How do you grip a long, mostly greasy surface that offers few polar groups to set the register? That is the problem posed by ATP synthase protein I from Negativicutes, where the site is largely helical and rich in aliphatic side chains.

Target sequence: MEDDDKRQLFSALGLAGTIGLHMAVSVAVGLFGGRMVDNWLNTHPWATVAGIVLGMVSGLWSTYKRIVGK

Starting minibinder, 92 residues: SEIEEKYEEIEARIAATDSKNEAIDLIVEFFLFVAFKGAGAAIEAYKELLKAEGMEEEAEETGAMLAEPPKEGILFTGGFLKYLLLEKYIHN

Computed backbone of the complex, before any changes:
Amino acid sequence: MEDDDKRQLFSALGLAGTIGLHMAVSVAVGLFGGRMVDNWLNTHPWATVAGIVLGMVSGLWSTYKRIVGK
Amino acid sequence: SEIEEKYEEIEARIAATDSKNEAIDLIVEFFLFVAFKGAGAAIEAYKELLKAEGMEEEAEETGAMLAEPPKEGILFTGGFLKYLLLEKYIHN
Repeated sequence: MEDDDKRQLFSALGLAGTIGLHMAVSVAVGLFGGRMVDNWLNTHPWATVAGIVLGMVSGLWSTYKRIVGK
Repeated sequence: SEIEEKYEEIEARIAATDSKNEAIDLIVEFFLFVAFKGAGAAIEAYKELLKAEGMEEEAEETGAMLAEPPKEGILFTGGFLKYLLLEKYIHN
């Protein structure tokens, strides 16, 4: 494997970390933000689940955007 | 931190390999590590919040239910990431 290929793969490694962090933050936002909405609307646990699902969809789109480029 | 240690481990393994396929697998492994570690921490923090509110039994049941969408989502995204990396760096 050439040095230029390794540089590209190291860049991809950083992107993978960013995507993983996005997923983790999405789960956190869904859990805590969704609980606040569930408390207000008395919908437990539906807003929390929706938040997590939307976060996963956002992460999937972020994966596509970051890897495929612009 | 654990994530920085994992990053350095994966980085060293990518540097040592001559296989692009192995390097892509290592990148996906790092994604999975970060995502599962962070999501797990968030779920545990949520369960502790429920326990602090006096909802210990609900914390265990709700925690188990809320862990499934993240598990499935992270695994699916890992597969998608692997596919995209293979197309970009191997089949391109």

Every structure and binding outcome here is a computer prediction, and none is measured. Each variant is built from the incumbent, the best design so far, and its mutations are carried forward only if it takes that place.

## Variant 1

Glutamate 11 to aspartate, alanine 15 to leucine, glycine 38 to valine and glutamate 53 to arginine make predicted binding far weaker. No reliable complex emerges, so explanations are inferences. Arg53 puts a like charge where Glu53 paired with target Arg35, and Val38 may crowd target Ala24.

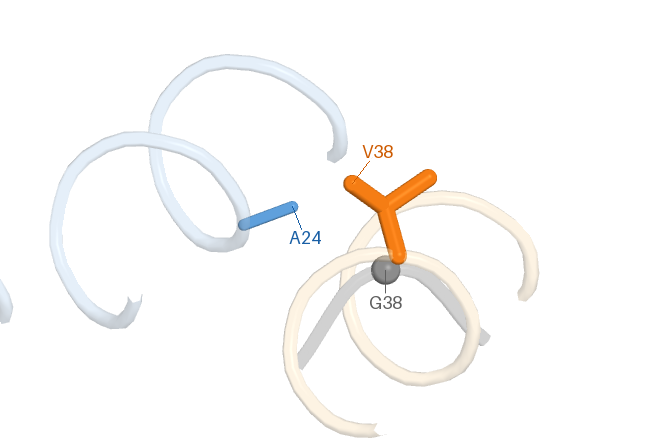
Glycine 38 to valine, overlaid on the earlier pose by target Ala24, with the old residue gray, the new orange and the target blue. These views use one predicted model apiece and draw its polar contacts as dashes; the discussion ignores those that don't recur across predictions.

## Variant 2

Lysine 20 to histidine, alanine 35 to isoleucine, glutamate 53 to leucine and methionine 65 to phenylalanine give a much poorer predicted binder. Its placement is uncertain, plausibly because the salt bridge partners of target Asp5 and Arg35 both disappear.

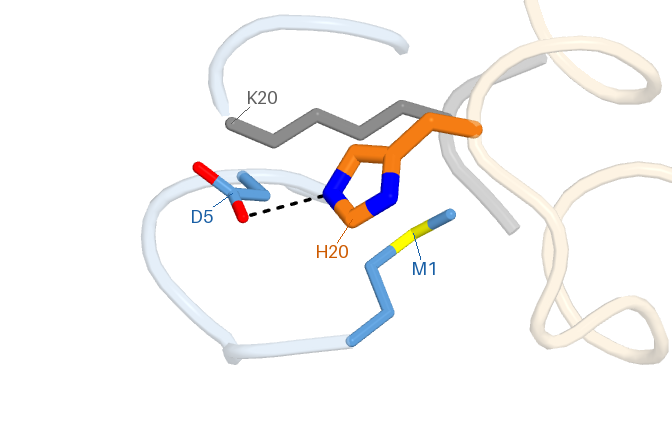
Lysine 20 to histidine, with target Met1 and Asp5.

## Variant 3

With phenylalanine 30 to methionine, leucine 50 to phenylalanine, lysine 88 to aspartate and tyrosine 89 to serine, the modelled interaction gets much weaker. The binder has no convincing docked position. Losing the rings that covered target Leu13 and Gly17 (Phe30) and target Gln8 and Leu9 (Tyr89) may contribute.

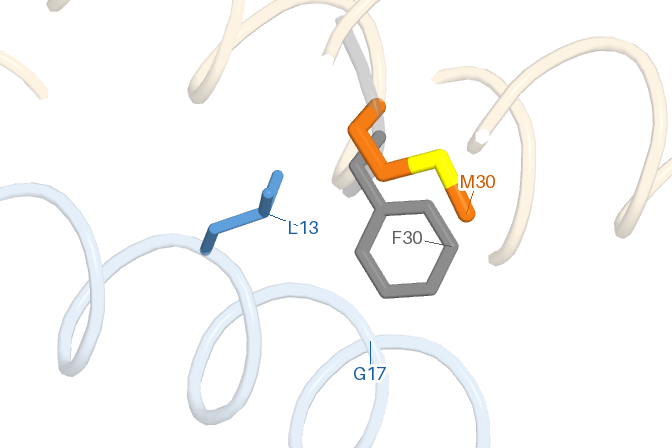
Phenylalanine 30 to methionine, with target Leu13 and Gly17.

## Variant 4

Tyrosine 7 to phenylalanine is predicted to be harmless, but is not kept. Either ring reaches from helix 1 to target Leu13, suggesting that the hydroxyl is dispensable.

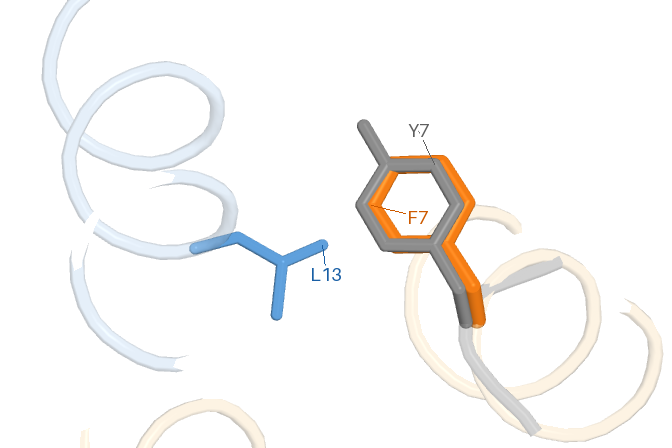
Tyrosine 7 to phenylalanine, with target Leu13.

## Variant 5

Serine 19 to asparagine, alanine 39 to phenylalanine, leucine 84 to threonine and lysine 88 to arginine weaken predicted binding. In helix 3, the shorter Thr84 keeps target Ile67 but loses target Thr63, and Arg88 drops the lysine's hydrogen bond to the Ile67 backbone. Phe39, despite its bulk, still meets only target Val27.

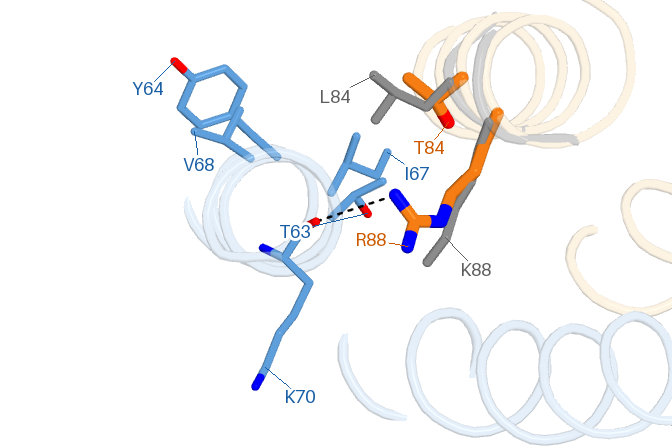
Leucine 84 to threonine and lysine 88 to arginine, near target Thr63 and Ile67.

## Variant 6

Serine 19 to alanine is predicted to be very harmful, leaving no dependable binding mode. Ser19 only grazes target Met1, so contacts don't explain this. Its hydroxyl may cap the start of binder helix 2, a job that asparagine could also do but alanine could not.

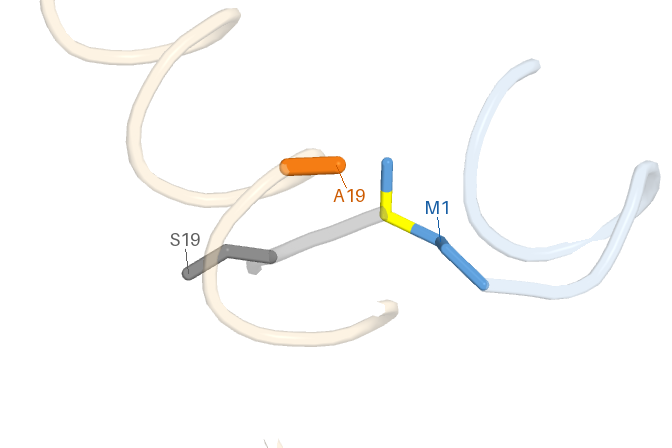
Serine 19 to alanine, overlaid on the earlier pose by target Met1.

## Variant 7

Alanine 35 to methionine yields a poorer predicted binder. This helix 2 residue still faces target Gly20 and now reaches target Met23, but binder Ala39 and Pro70 both lose target Val27. Glycine lets helices approach closely, and a long side chain probably disturbs that fit.

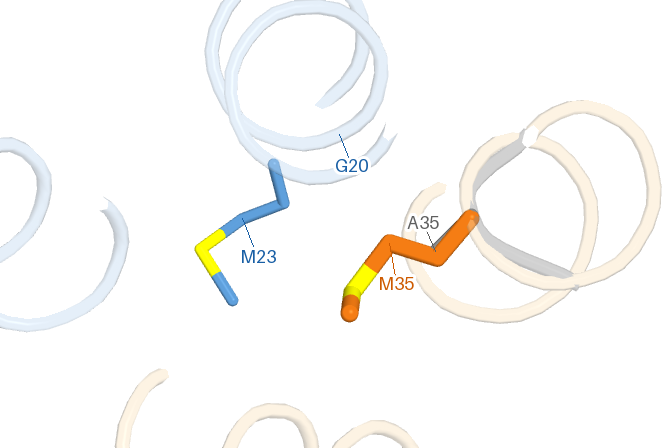
Alanine 35 to methionine, with target Gly20 and Met23.

## Variant 8

Proline 70 to threonine leaves predicted binding about the same, and the incumbent stands. This helix 3 residue trades target Val27 and Ile52 for target Met56, apparently an even exchange.

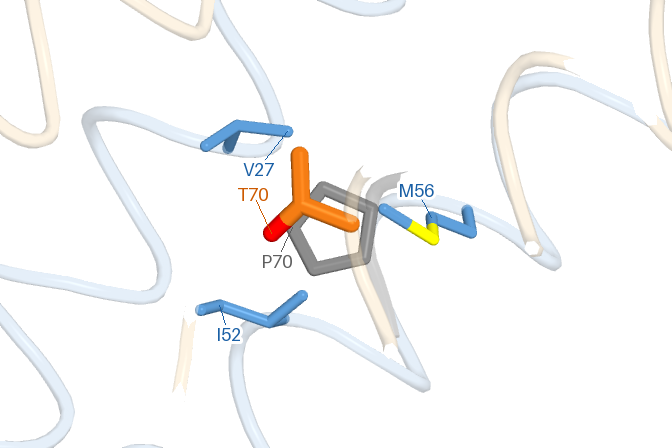
Proline 70 to threonine, with target Val27, Ile52 and Met56.

## Variant 9

Proline 69 to isoleucine makes the modelled interaction stronger, and this variant becomes the incumbent. Proline only brushed target Ile52 and Met56, whereas isoleucine sits against Ile52. The gain may come from that hydrophobic contact, or from restoring a backbone NH to binder helix 3.

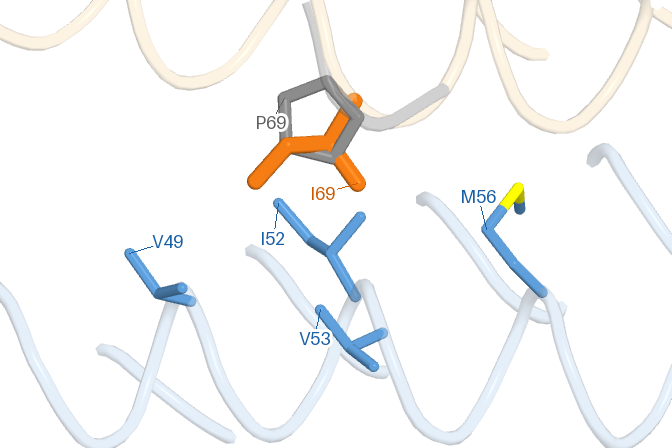
Proline 69 to isoleucine, with target Val49, Ile52, Val53 and Met56.

## Variant 10

Phenylalanine 31 to asparagine, proline 70 to phenylalanine, glycine 73 to proline and phenylalanine 76 to valine are together predicted to be harmful. Phe70 reaches more of the target, but Val76 lets go of target Leu60. Asn31 hydrogen bonds to the backbone of target Ala16, perhaps poor compensation for the ring that covered target Ile19, Gly20 and Met23.

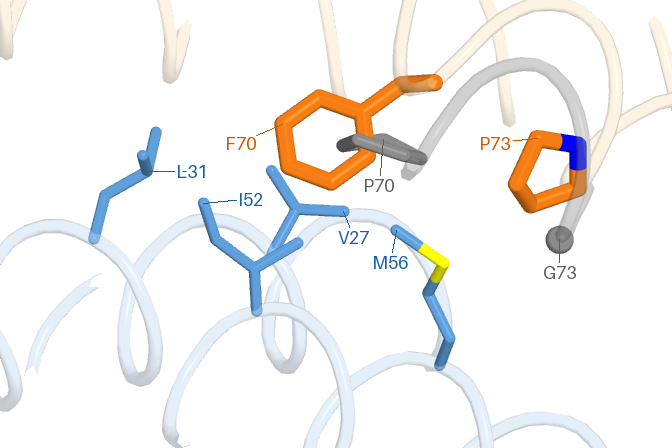
Proline 70 to phenylalanine and glycine 73 to proline, with target Val27, Leu31, Ile52 and Met56.

## Variant 11

After isoleucine 10 to leucine, lysine 20 to asparagine, valine 34 to tryptophan and leucine 84 to tyrosine, predicted binding is far weaker. The complex is too uncertain to inspect. Tryptophan may not fit where Val34 met target Gly20, and Asn20 cannot form the salt bridge to target Asp5.

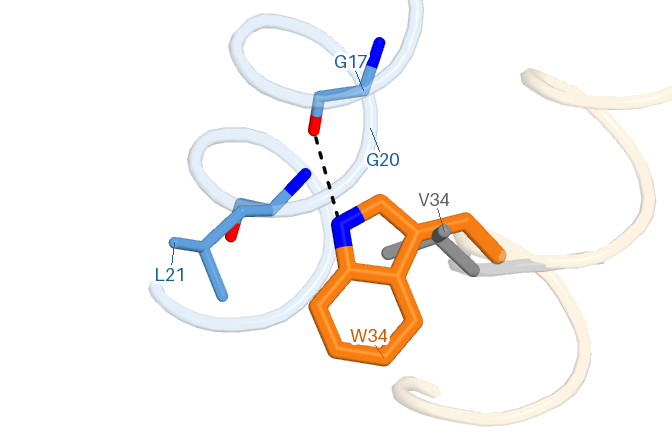
Valine 34 to tryptophan, with target Gly17, Gly20 and Leu21.

## Variant 12

Tyrosine 7 to methionine, alanine 35 to tyrosine, tyrosine 46 to tryptophan and leucine 81 to valine weaken the modelled interaction. Trp46 adds target Thr48, but Val81 loses target Ile67, and Tyr35 shifts from target Gly20 to Met23. Binder Ala39 and Pro70 lose target Val27 as in variant 7, again casting suspicion on bulk at position 35.

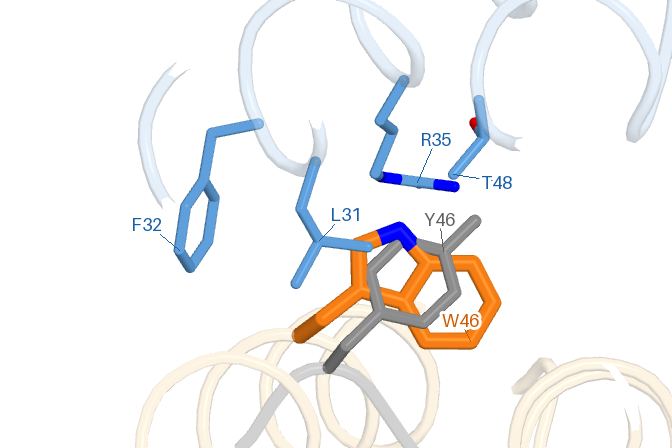
Tyrosine 46 to tryptophan, with target Leu31, Phe32, Arg35 and Thr48.

## Variant 13

Alanine 15 to glycine, alanine 39 to valine, glutamate 53 to proline and phenylalanine 80 to tyrosine produce a poorer predicted binder. Gly15 and Tyr80 keep the old contacts, and Val39 adds target Ala24. Pro53 is a likely culprit, since it removes the salt bridge to target Arg35 and may distort binder helix 2.

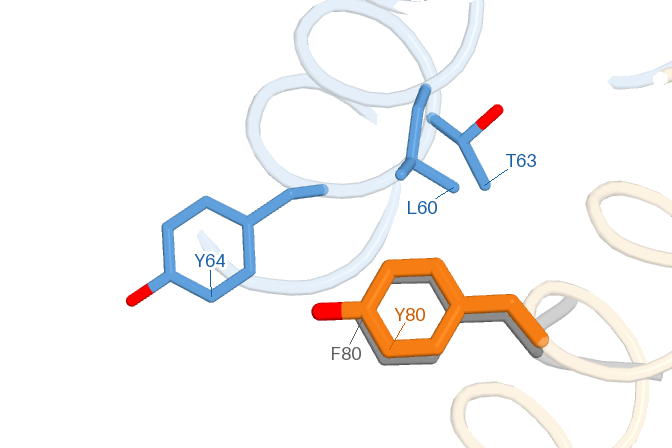
Phenylalanine 80 to tyrosine, with target Leu60, Thr63 and Tyr64.

## Variant 14

Tyrosine 7 to phenylalanine, glutamate 11 to arginine, phenylalanine 36 to leucine and proline 70 to threonine produce a better predicted binder, the new incumbent. Phe7 and Arg11 retain target Leu13 and Phe10 respectively, Thr70 keeps target Val27, and Leu36 makes no lasting target contact. Target Met23 passes from binder Phe31 to Ala35 and Ile74, while binder positions 69 and 70 both lose target Ile52.

These shifts don't clearly explain the gain. Phe7 and Thr70 were each neutral in the starting design, so Arg11, Leu36 or a combination may be responsible.

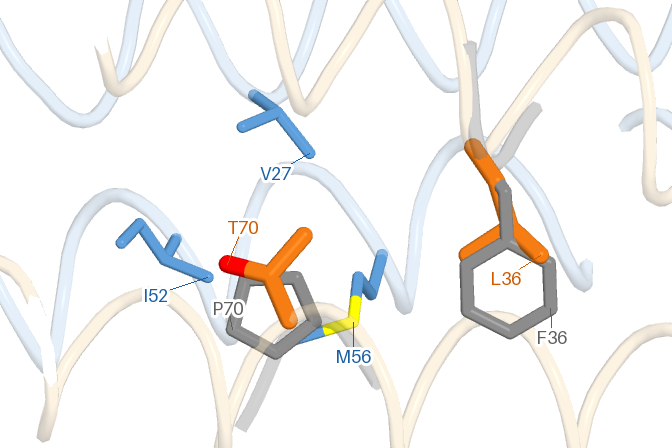
Proline 70 to threonine and phenylalanine 36 to leucine, with target Val27, Ile52 and Met56.

## Variant 15

Asparagine 21 to glutamate makes no real difference to predicted binding and is dropped. Neither side chain engages the target from this helix 2 position, which probably explains why the charge is tolerated.

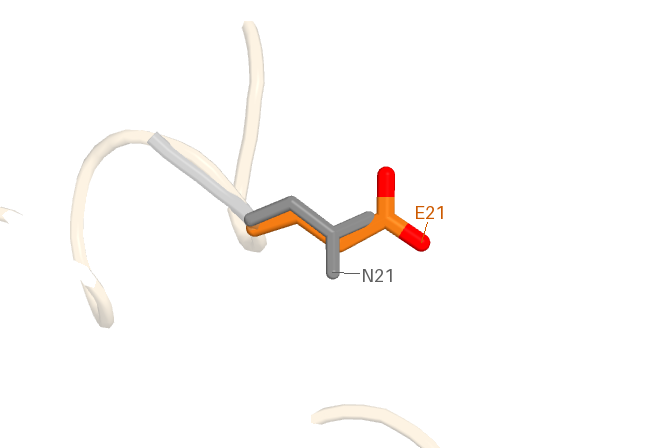
Asparagine 21 to glutamate, with no target residue near enough to draw.

## Variant 16

Aspartate 18 to asparagine, serine 19 to glycine, isoleucine 24 to phenylalanine and phenylalanine 80 to tryptophan greatly weaken predicted binding. Contacts offer little explanation, as Phe24 settles onto target Leu9 and Trp80 keeps target Leu60, Thr63 and Tyr64. Given variant 6, losing binder Ser19 is a reasonable suspect.

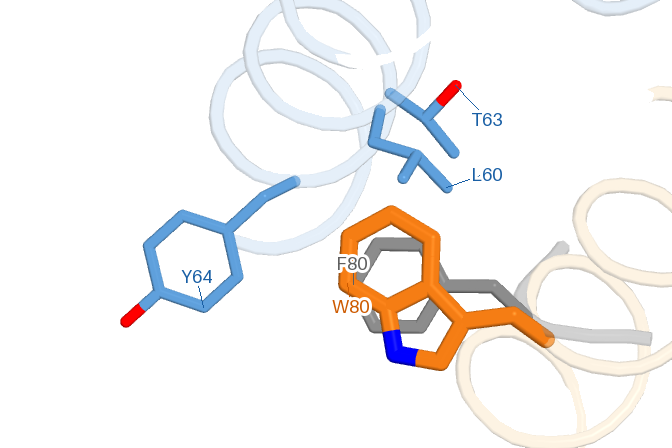
Phenylalanine 80 to tryptophan, with target Leu60, Thr63 and Tyr64.

## Variant 17

With lysine 20 to glutamine, phenylalanine 31 to valine, alanine 35 to isoleucine and lysine 88 to histidine, the modelled interaction gets far weaker. The salt bridge to target Asp5 and the hydrogen bond to target Ile67 vanish. Val31 meets target Ala16 instead of Ile19 and Gly20, and Ile35 adds bulk opposite that glycine. Any of these could contribute.

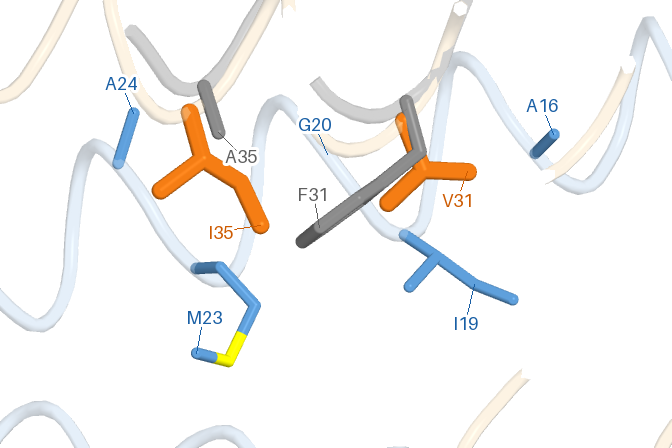
Alanine 35 to isoleucine and phenylalanine 31 to valine, with target Ala16, Ile19, Gly20, Met23 and Ala24.

## What the predictions favor

Variant 14 is the best design, a far better predicted binder than the start. It carries Phe7, Arg11, Leu36, Ile69 and Thr70.

Final sequence: SEIEEKFEEIRARIAATDSKNEAIDLIVEFFLFVALKGAGAAIEAYKELLKAEGMEEEAEETGAMLAEITKEGILFTGGFLKYLLLEKYIHN

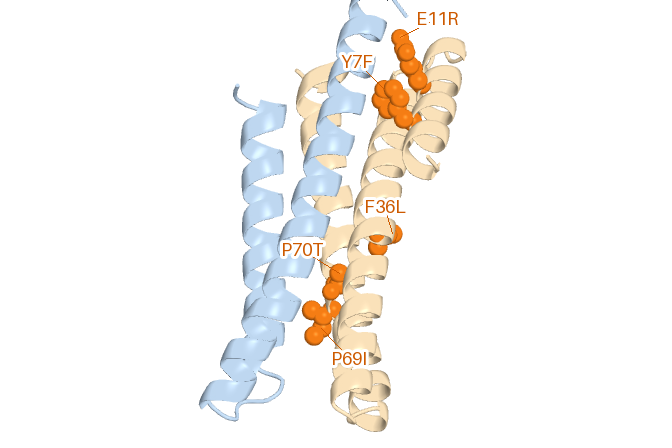
The final complex, with the target pale blue, the binder pale orange and the mutated side chains as orange spheres.

The predictions favor a long hydrophobic face with side chain sizes matched to the target. Binder Phe30 and Phe31 cover the target from Leu13 to Gly20, and binder Tyr46 lies across target Leu31, Phe32 and Arg35. In helix 3, aromatic Phe76 and Phe80 and aliphatic Leu81 and Leu84 hold the target's Leu60 to Val68 stretch. Isoleucine is preferred to proline at binder position 69, and compact Val34 and Ala35 suit target Gly20.

Polar anchors appear to complete the fit: binder Lys20 with target Asp5, binder Glu53 with target Arg35, and binder Lys88 with the backbone of target Ile67. Removing these or shrinking the hydrophobic residues accompanies weaker predicted binding, though always alongside other mutations. The clearest warnings come from single mutations in the binder: keep Ser19, and avoid enlarging Ala35.